Designing an antibody against the S subunit of a type I restriction enzyme

Our target is the S subunit of a bacterial type I restriction enzyme, or possibly one domain of it. The site we are looking at combines a short helix, two glycine-containing loops and neighbouring strand residues, with several acidic side chains among them.

Here is the target: MGDVQALRKALSAGIDQRHHYLAVQLDYETSEHAGAGGMFQVISLEDEDGKDFTHLVDQGQHYASLDELKDDIASALKVEAGQVELEVV

And here is the starting antibody Fv: VH: QVQLQQSGAEVKKPGESLKISCKGSGYSFTGYFIGWVRQMPGKGLEWMGIIFPGNGVTRYSPSFQGQVTISADKSISTAYMQWSSLKASDTAMYYCARVTVLRSISDYSSYLFLLDIWGQGTMVTVSS VL: DIQMTQSPSTLSASVGDRVTITCRASQSIGSRLAWYQQKPGKAPKLLIYQASILQSGVPSRFSGSESGTEFTLTISSLQPDDFATYYCQQDDSWPTTFGQGTKLEIK

Backbone model:
Amino acid sequence: MGDVQALRKALSAGIDQRHHYLAVQLDYETSEHAGAGGMFQVISLEDEDGKDFTHLVDQGQHYASLDELKDDIASALKVEAGQVELEVV
Amino acid sequence: QVQLQQSGAEVKKPGESLKISCKGSGYSFTGYFIGWVRQMPGKGLEWMGIIFPGNGVTRYSPSFQGQVTISADKSISTAYMQWSSLKASDTAMYYCARVTVLRSISDYSSYLFLLDIWGQGTMVTVSS
Amino acid sequence: DIQMTQSPSTLSASVGDRVTITCRASQSIGSRLAWYQQKPGKAPKLLIYQASILQSGVPSRFSGSESGTEFTLTISSLQPDDFATYYCQQDDSWPTTFGQGTKLEIK
């Protein structure tokens, strides 16, 4: 239990070990129409409280996979990709 | 620092082949289209064709179908335009541009077709 | 192909003037029109898309409007930096096409 409190103090000091849970809306239709079939663009990105994080991604980019999108989000948040969890809504 | 850097000016004779390049940097090259625009001396802009480097799908304006070849090498983030036999009428400035197609937020039923980043141009002169 | 006809071909104006450039489509294109600015020796620059939406970083003195197949670019108070050639582009139908250009010159 003492180690848990030390970890919490480290997180308060800017060492973030927590996961980021984000809901993402995807647009496959625009990619198909443009000739980038099988790919998608991001319509919106929100956290569990409905806060908008769409600015973390370039909505004009056609992504080939959720892993590619997760990597970009993690980079924008300055965390590891394993710390980002996406739910397609 | 999103940019498109084009190859240098070319002076050629009729009948010669030519390949010019357009290198993208500062963005996901395979996540966007690259388009090509011709501008003849003292004239306006002419659409030539488009490629999606992510999958290699190309499409040409009818006026340029069979006249040029558009290609890309995604491993070096570079698009190309190529002539097998140049004509004097090919004398022009050639631009590449990043083309974005996305759904409009203000009119959700329409698509935006944006040439938002342009290369500096490659001047090609063909004379005997 | 959809033809885009610009008028006038050349426009002379003074700093501070309100100027209007017109582009007409040969058929209905909805609002799928963009405007570009090109200065001598430079690549074109996107100003307006979807007929009336300003690209990021474009001064608010630029505006676009539409009526039927006629589209208008307006500069409310001309600045020295605005002397250039302007092109419209339809993005409704393949192939995308440009107008022939309007050269805006200092009077």

Every structure and outcome you will meet comes from a computational model; nothing is measured at the bench. Numbering runs sequentially along each chain and follows no antibody convention.

At the outset, VH makes the contacts. Its first loop, CDR-H1, meets target Asp58 and Gly60 through His62. CDR-H2 lies against target Gly35, Ala36, Met39 and His62, while CDR-H3 reaches the helix around Thr30 and the strand residues Asp27 and Gln41. Each candidate is built on the best design so far, the incumbent, and compared with it.

Candidate 1. We begin with VH Val101Ile and Leu102Phe. The valine rests on target Ala34 and hydrogen-bonds through its backbone to Gln41; the leucine grazes Thr30 and Gly60. The pair scores below the starting design. The model cannot place this antibody with confidence, so crowding by the larger side chains is only a guess.

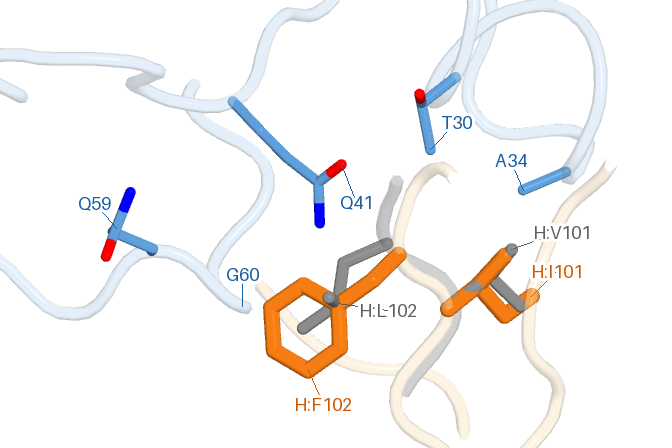
VH Val101Ile and Leu102Phe near target Thr30, Ala34, Gln41 and Gly60, with old side chains gray, new ones orange and target residues blue. Each close-up shows one of several predicted models, with close polar atoms joined by dashes; some don't hold up in repeat predictions, and the text doesn't count them.

Candidate 2. Next come VH Gly31Ser and Tyr32Thr. The glycine shares a backbone-to-backbone hydrogen bond with target His62. The tyrosine lies on Gly60 and Gln61, hydrogen-bonding to Asp58 and the Gln61 backbone. By the model, this candidate is less likely to bind. No reliable pose emerges. Threonine probably cannot span tyrosine's contacts, though either change could be responsible.

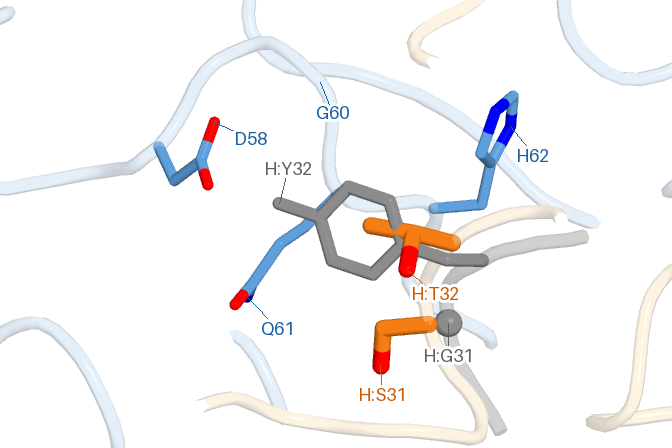
VH Gly31Ser and Tyr32Thr beside target Asp58, Gly60, Gln61 and His62.

Candidate 3. VH Tyr32Lys replaces that same tyrosine, and VH Arg103Tyr replaces an arginine that forms salt bridges with target Asp27 and Glu29. The result scores below the incumbent, and its placement is uncertain. Losing a ring at one position and a positive charge at the other could both matter.

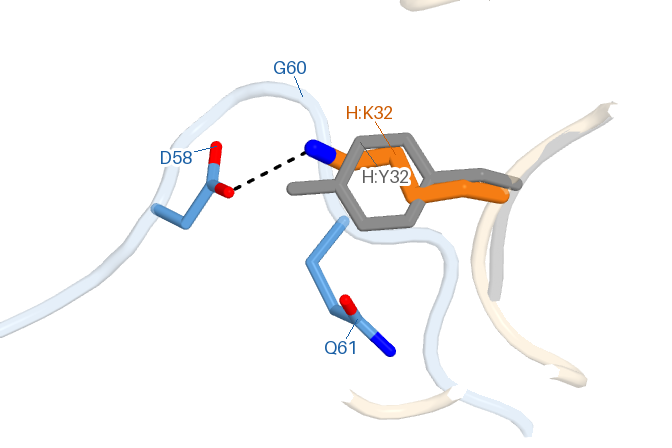
VH Tyr32Lys with target Asp58, Gly60 and Gln61.

Candidate 4. Now a single change, VH Phe52Tyr, adds a hydroxyl to a ring nestled against target Ala36, Met39 and His62. The model finds it less likely to bind and offers no dependable pose. Perhaps this largely nonpolar patch has trouble accommodating the extra length and polarity.

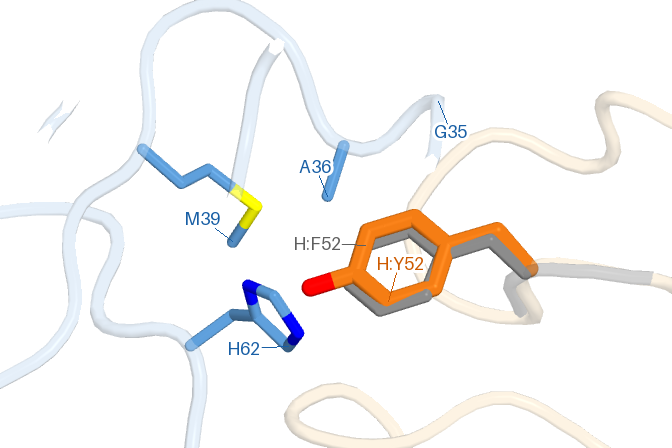
VH Phe52Tyr, laid onto the earlier design's pose, near target Gly35, Ala36, Met39 and His62.

Candidate 5. VH Phe52Met changes the same ring, alongside VH Ser28Thr, where serine hydrogen-bonds to target Gln61. This pair scores above the starting design and becomes the incumbent. Threonine keeps the bond and adds packing against Gln61, while methionine touches the same three residues as phenylalanine. The extra methyl group may help, or methionine's flexibility may, but we cannot separate them.

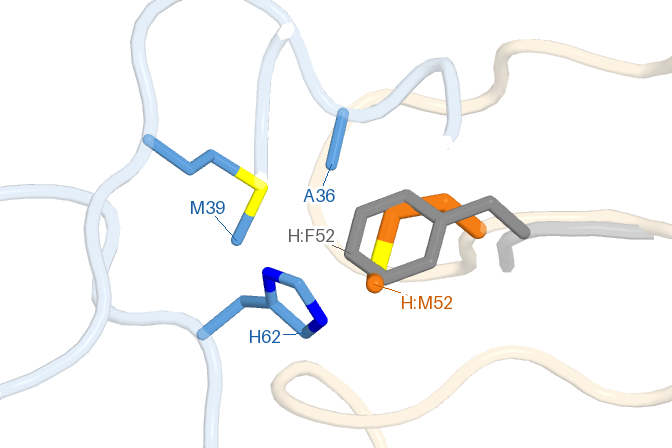
VH Phe52Met against target Ala36, Met39 and His62.

Candidate 6. Take VH Gly31Ser, at the backbone link to target His62, with VH Ser104Thr, at a position lacking any stable target contact. Binding is predicted to be less likely. Ser31 keeps the link and adds hydrogen bonds to Gln61 and the His62 backbone; Thr104 gains nothing. But VH Thr28 loses its hold on Gln61, and VH Tyr32 loses its bond to that residue's backbone. Serine seems to gain contacts at its neighbours' expense.

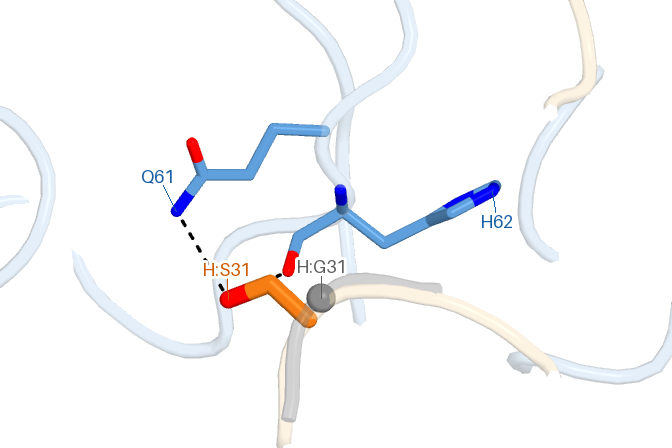
VH Gly31Ser next to target Gln61 and His62.

Candidate 7. VH Thr100Leu alters a CDR-H3 residue that has no lasting contact with the target. It scores above the incumbent, and we carry it forward. The leucine has no consistent target partner here either, but VH Phe113 now settles on target His33, while VH Thr28 loses its hydrogen bond to Gln61. The benefit may be indirect, with leucine adjusting how the loop sits.

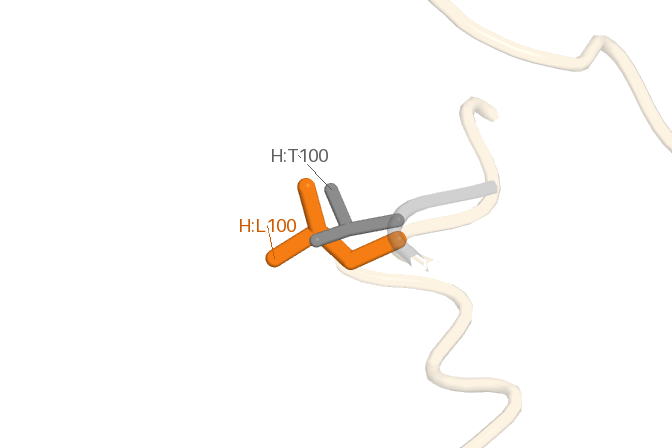
VH Thr100Leu, with no target residue close enough to be drawn.

Candidate 8. What about VH Tyr32Ser alone? In the incumbent, this tyrosine hydrogen-bonds to target Asp58 and covers Gly60 and Gln61. The candidate is less likely to bind, by the model. Serine holds none of those contacts. A hydroxyl apparently needs the ring to carry it to Asp58, and the ring supplies packing of its own.

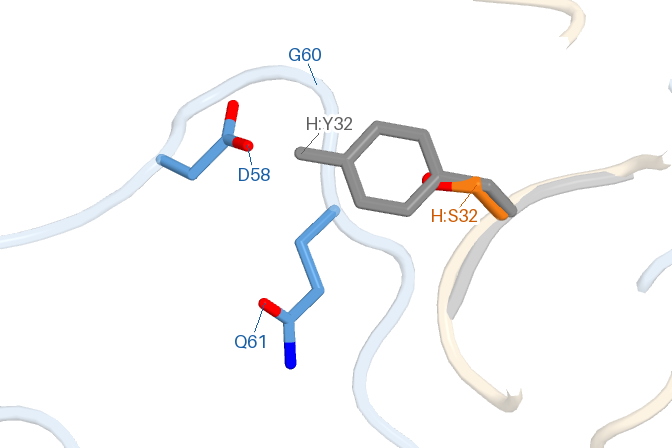
VH Tyr32Ser with target Asp58, Gly60 and Gln61.

Candidate 9. Here VH Val101Ile, at the contact with target Ala34 and Gln41, joins VH Leu112Ser, whose leucine has no regular target partner. Together they score below the incumbent. Isoleucine preserves valine's contacts and serine adds none, but VH Phe113 comes off target His33. Possibly Leu112 helps position its neighbour, although this pair does not isolate that effect.

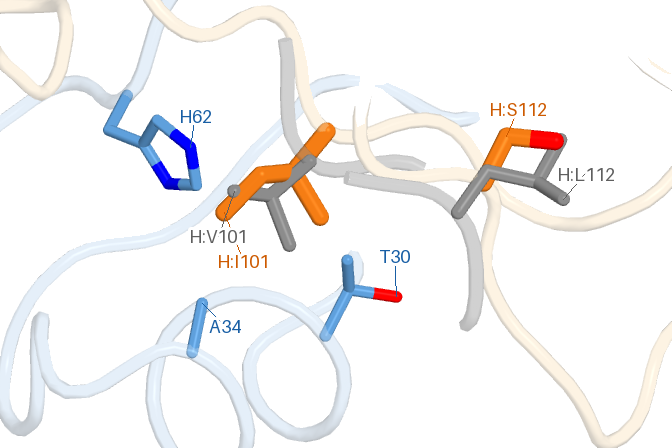
VH Val101Ile and Leu112Ser with target Thr30, Ala34 and His62.

Candidate 10. VH Met52Phe restores the original ring where methionine touches target Ala36, Met39 and His62, and VH Arg103Lys replaces an arginine currently paired with Glu29. The model rates this less likely to bind. Phenylalanine keeps all three partners and lysine bridges to both Asp27 and Glu29, so the local contacts do not explain it. VH Phe113 again leaves target His33, which may contribute.

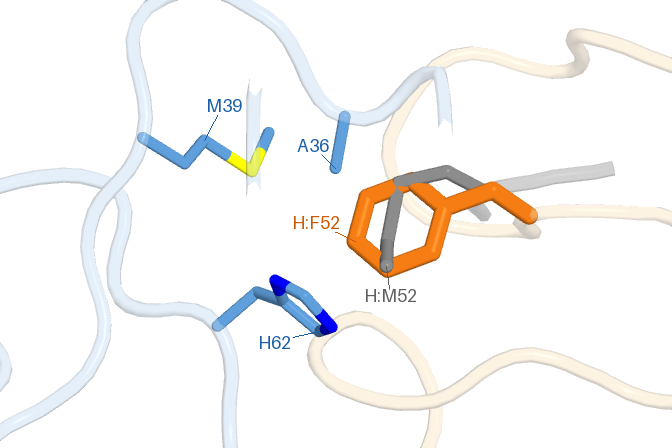
VH Met52Phe against target Ala36, Met39 and His62.

Candidate 11. VH Val57Thr puts a hydroxyl on a side chain that just brushes target Gly35. It scores about level with the incumbent, which stays. Threonine packs against Gly35 and hydrogen-bonds to its backbone. That bond may merely repay the cost of taking polar groups out of water.

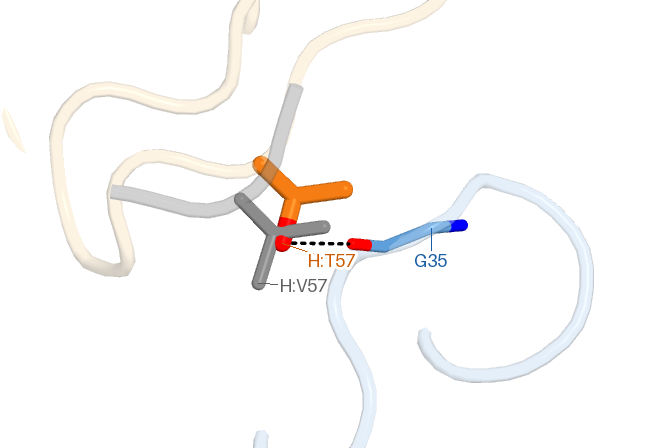
VH Val57Thr beside target Gly35.

Candidate 12. With VH Tyr108Ala, we remove a ring that only skims target Glu29. The predicted chance of binding is essentially unchanged, and the tyrosine stays. Alanine makes no persistent contact, which suggests that the glancing touch contributes little.

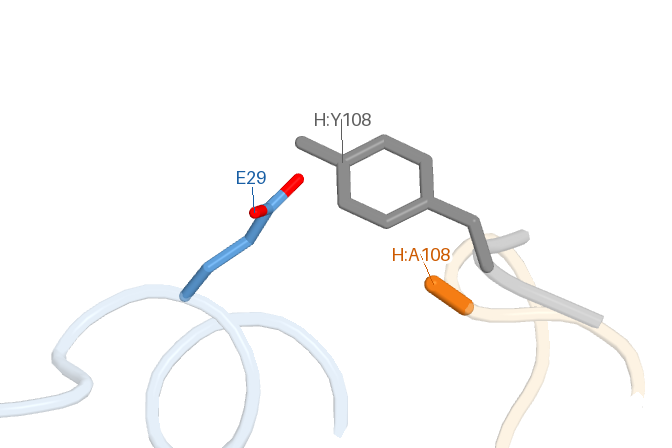
VH Tyr108Ala near target Glu29.

Candidate 13. VH Gly31Leu places a branched side chain where the backbone bonds to target His62. This scores far below the incumbent, and the model settles on no trustworthy pose. A likely reading is that two backbones approaching so closely leave little room for leucine. Both candidates with serine here also fall short.

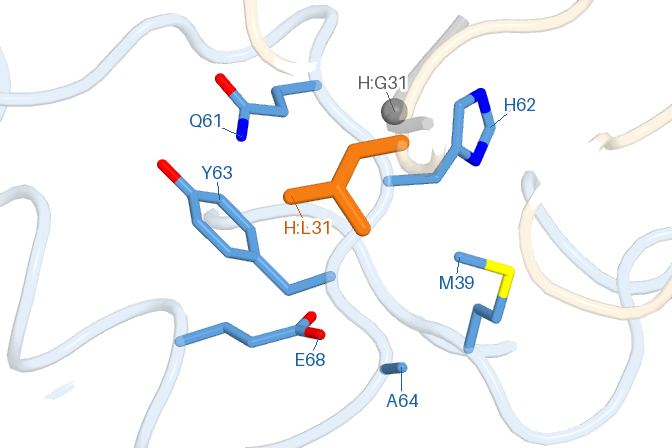
VH Gly31Leu among target Met39, Gln61, His62, Tyr63, Ala64 and Glu68.

Candidate 14. Consider VH Val57Phe with VH Ser106Ile. The valine lightly touches target Gly35, and the serine has no settled contact. By the model, the pair is more likely to bind, and it becomes the incumbent. Phenylalanine lies against Gly35, isoleucine finds no stable partner, and VH Phe113 loses target His33. A flat ring may suit glycine's exposed backbone, though we cannot rule out a contribution from Ile106.

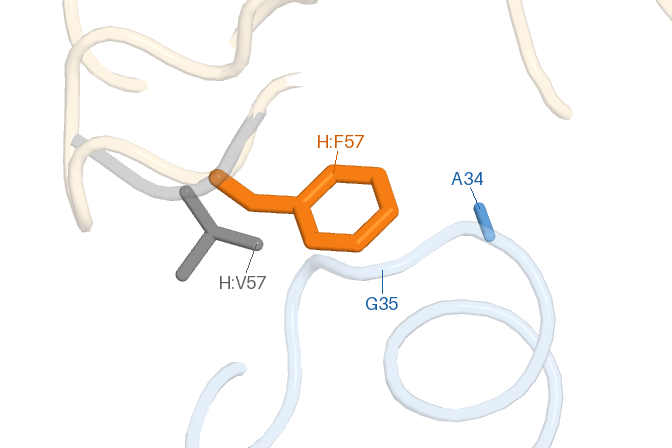
VH Val57Phe beside target Ala34 and Gly35.

Candidate 15. Now we see VH Val101Ile by itself, where valine meets target Ala34 and bonds to Gln41. It scores roughly even with the incumbent, so valine remains. Isoleucine retains both contacts and adds a hydrogen bond from its backbone to His62. This tolerance points toward the accompanying changes in candidates 1 and 9, although those are built on different incumbents.

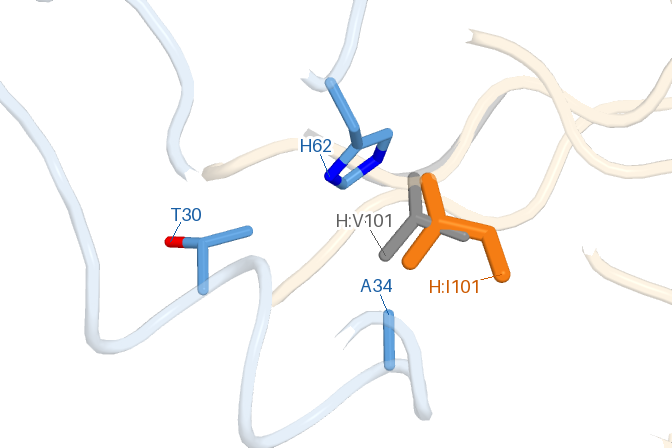
VH Val101Ile with target Thr30, Ala34 and His62.

Candidate 16. We cross to the other chain for VL Trp94Ser and Pro95Val, in CDR-L3, where neither residue keeps contact with the target. The pair scores above the incumbent and is carried forward. The new residues make no lasting target contact either, yet VH Phe113 now rests on target His33 and Ala34. CDR-L3 commonly adjoins CDR-H3, so reshaping one may let the other sit better.

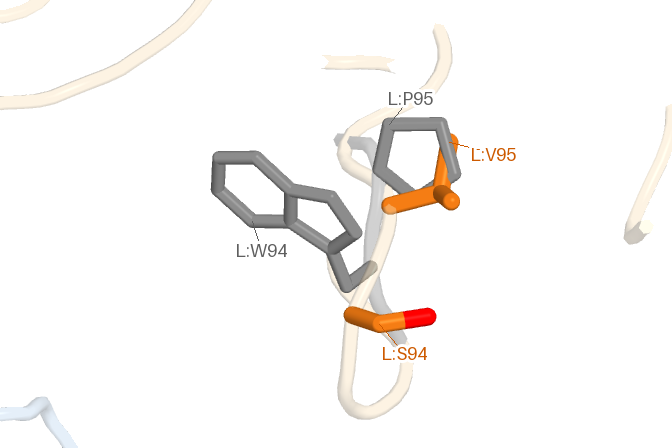
VL Trp94Ser and Pro95Val, with no target residue near enough to be drawn.

Candidate 17. VH Val101Ile, at the contact with target Ala34 and Gln41, comes with VH Tyr108Ser, whose ring now has no steady partner. The model sees about the same likelihood of binding, and the incumbent stands. Isoleucine keeps valine's contacts and again bonds to His62; serine adds nothing. Meanwhile VH Thr28 and Tyr32 lose their hydrogen bonds to target Gln61, and VH Leu100 loses a contact it has by now acquired with Gly60. Gains and losses may cancel.

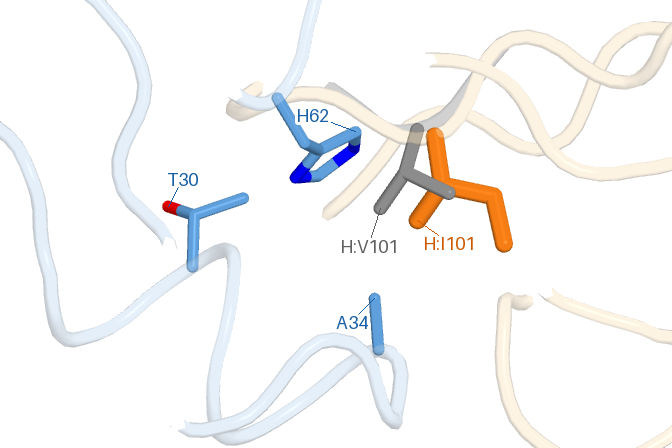
VH Val101Ile near target Thr30, Ala34 and His62.

So our best design is candidate 16. It carries VH Ser28Thr, Phe52Met, Val57Phe, Thr100Leu and Ser106Ile, with VL Trp94Ser and Pro95Val. It scores far above the start, and the model is confident in its interface.

Here is its sequence: VH: QVQLQQSGAEVKKPGESLKISCKGSGYTFTGYFIGWVRQMPGKGLEWMGIIMPGNGFTRYSPSFQGQVTISADKSISTAYMQWSSLKASDTAMYYCARVLVLRSIIDYSSYLFLLDIWGQGTMVTVSS VL: DIQMTQSPSTLSASVGDRVTITCRASQSIGSRLAWYQQKPGKAPKLLIYQASILQSGVPSRFSGSESGTEFTLTISSLQPDDFATYYCQQDDSSVTTFGQGTKLEIK

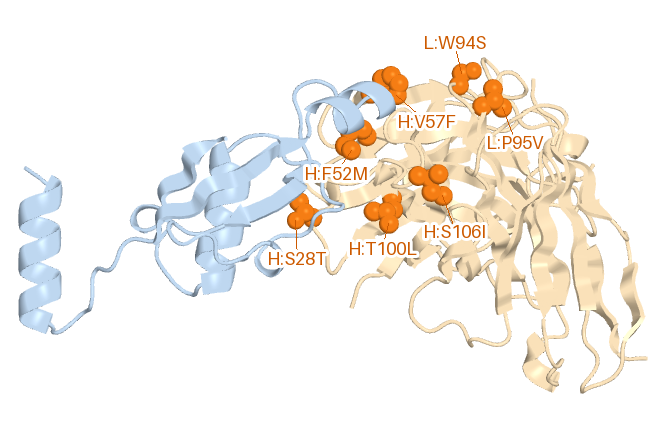
The whole final complex, with the target pale blue, the binder pale orange and side chains that differ from the start as orange spheres.

What, then, does this target want? In CDR-H1, the predictions favor VH Gly31, whose backbone pairs with target His62, and VH Tyr32, which reaches Asp58 while covering Gly60 and Gln61. The small, polar VH Thr28 also holds Gln61. Around target Ala34 through Met39, they favor nonpolar surfaces: rings at VH 33 and 57 and a flexible methionine at VH 52, with VH Asn55 bonding to the Gly35 backbone. Remember that Thr28, Met52 and Phe57 all arrive in paired changes, and that Phe33 and Asn55 are never varied.

In CDR-H3, the favored design offers valine at VH 101, where isoleucine does about as well, and a positive Arg103 facing target Asp27 and Glu29. The rings of VH Tyr111 and Phe113 lie on the helix. VH Leu100 and the two VL changes appear to help arrange this loop, so positions with no initial contact deserve attention.

The predictions argue against bulk at VH 31, removing the ring at VH 32 and tyrosine at VH 52. Less certainly, they discourage replacing VH Arg103 or Leu112. They also give little reward for an added hydrogen bond alone, especially when neighbouring residues give up their own.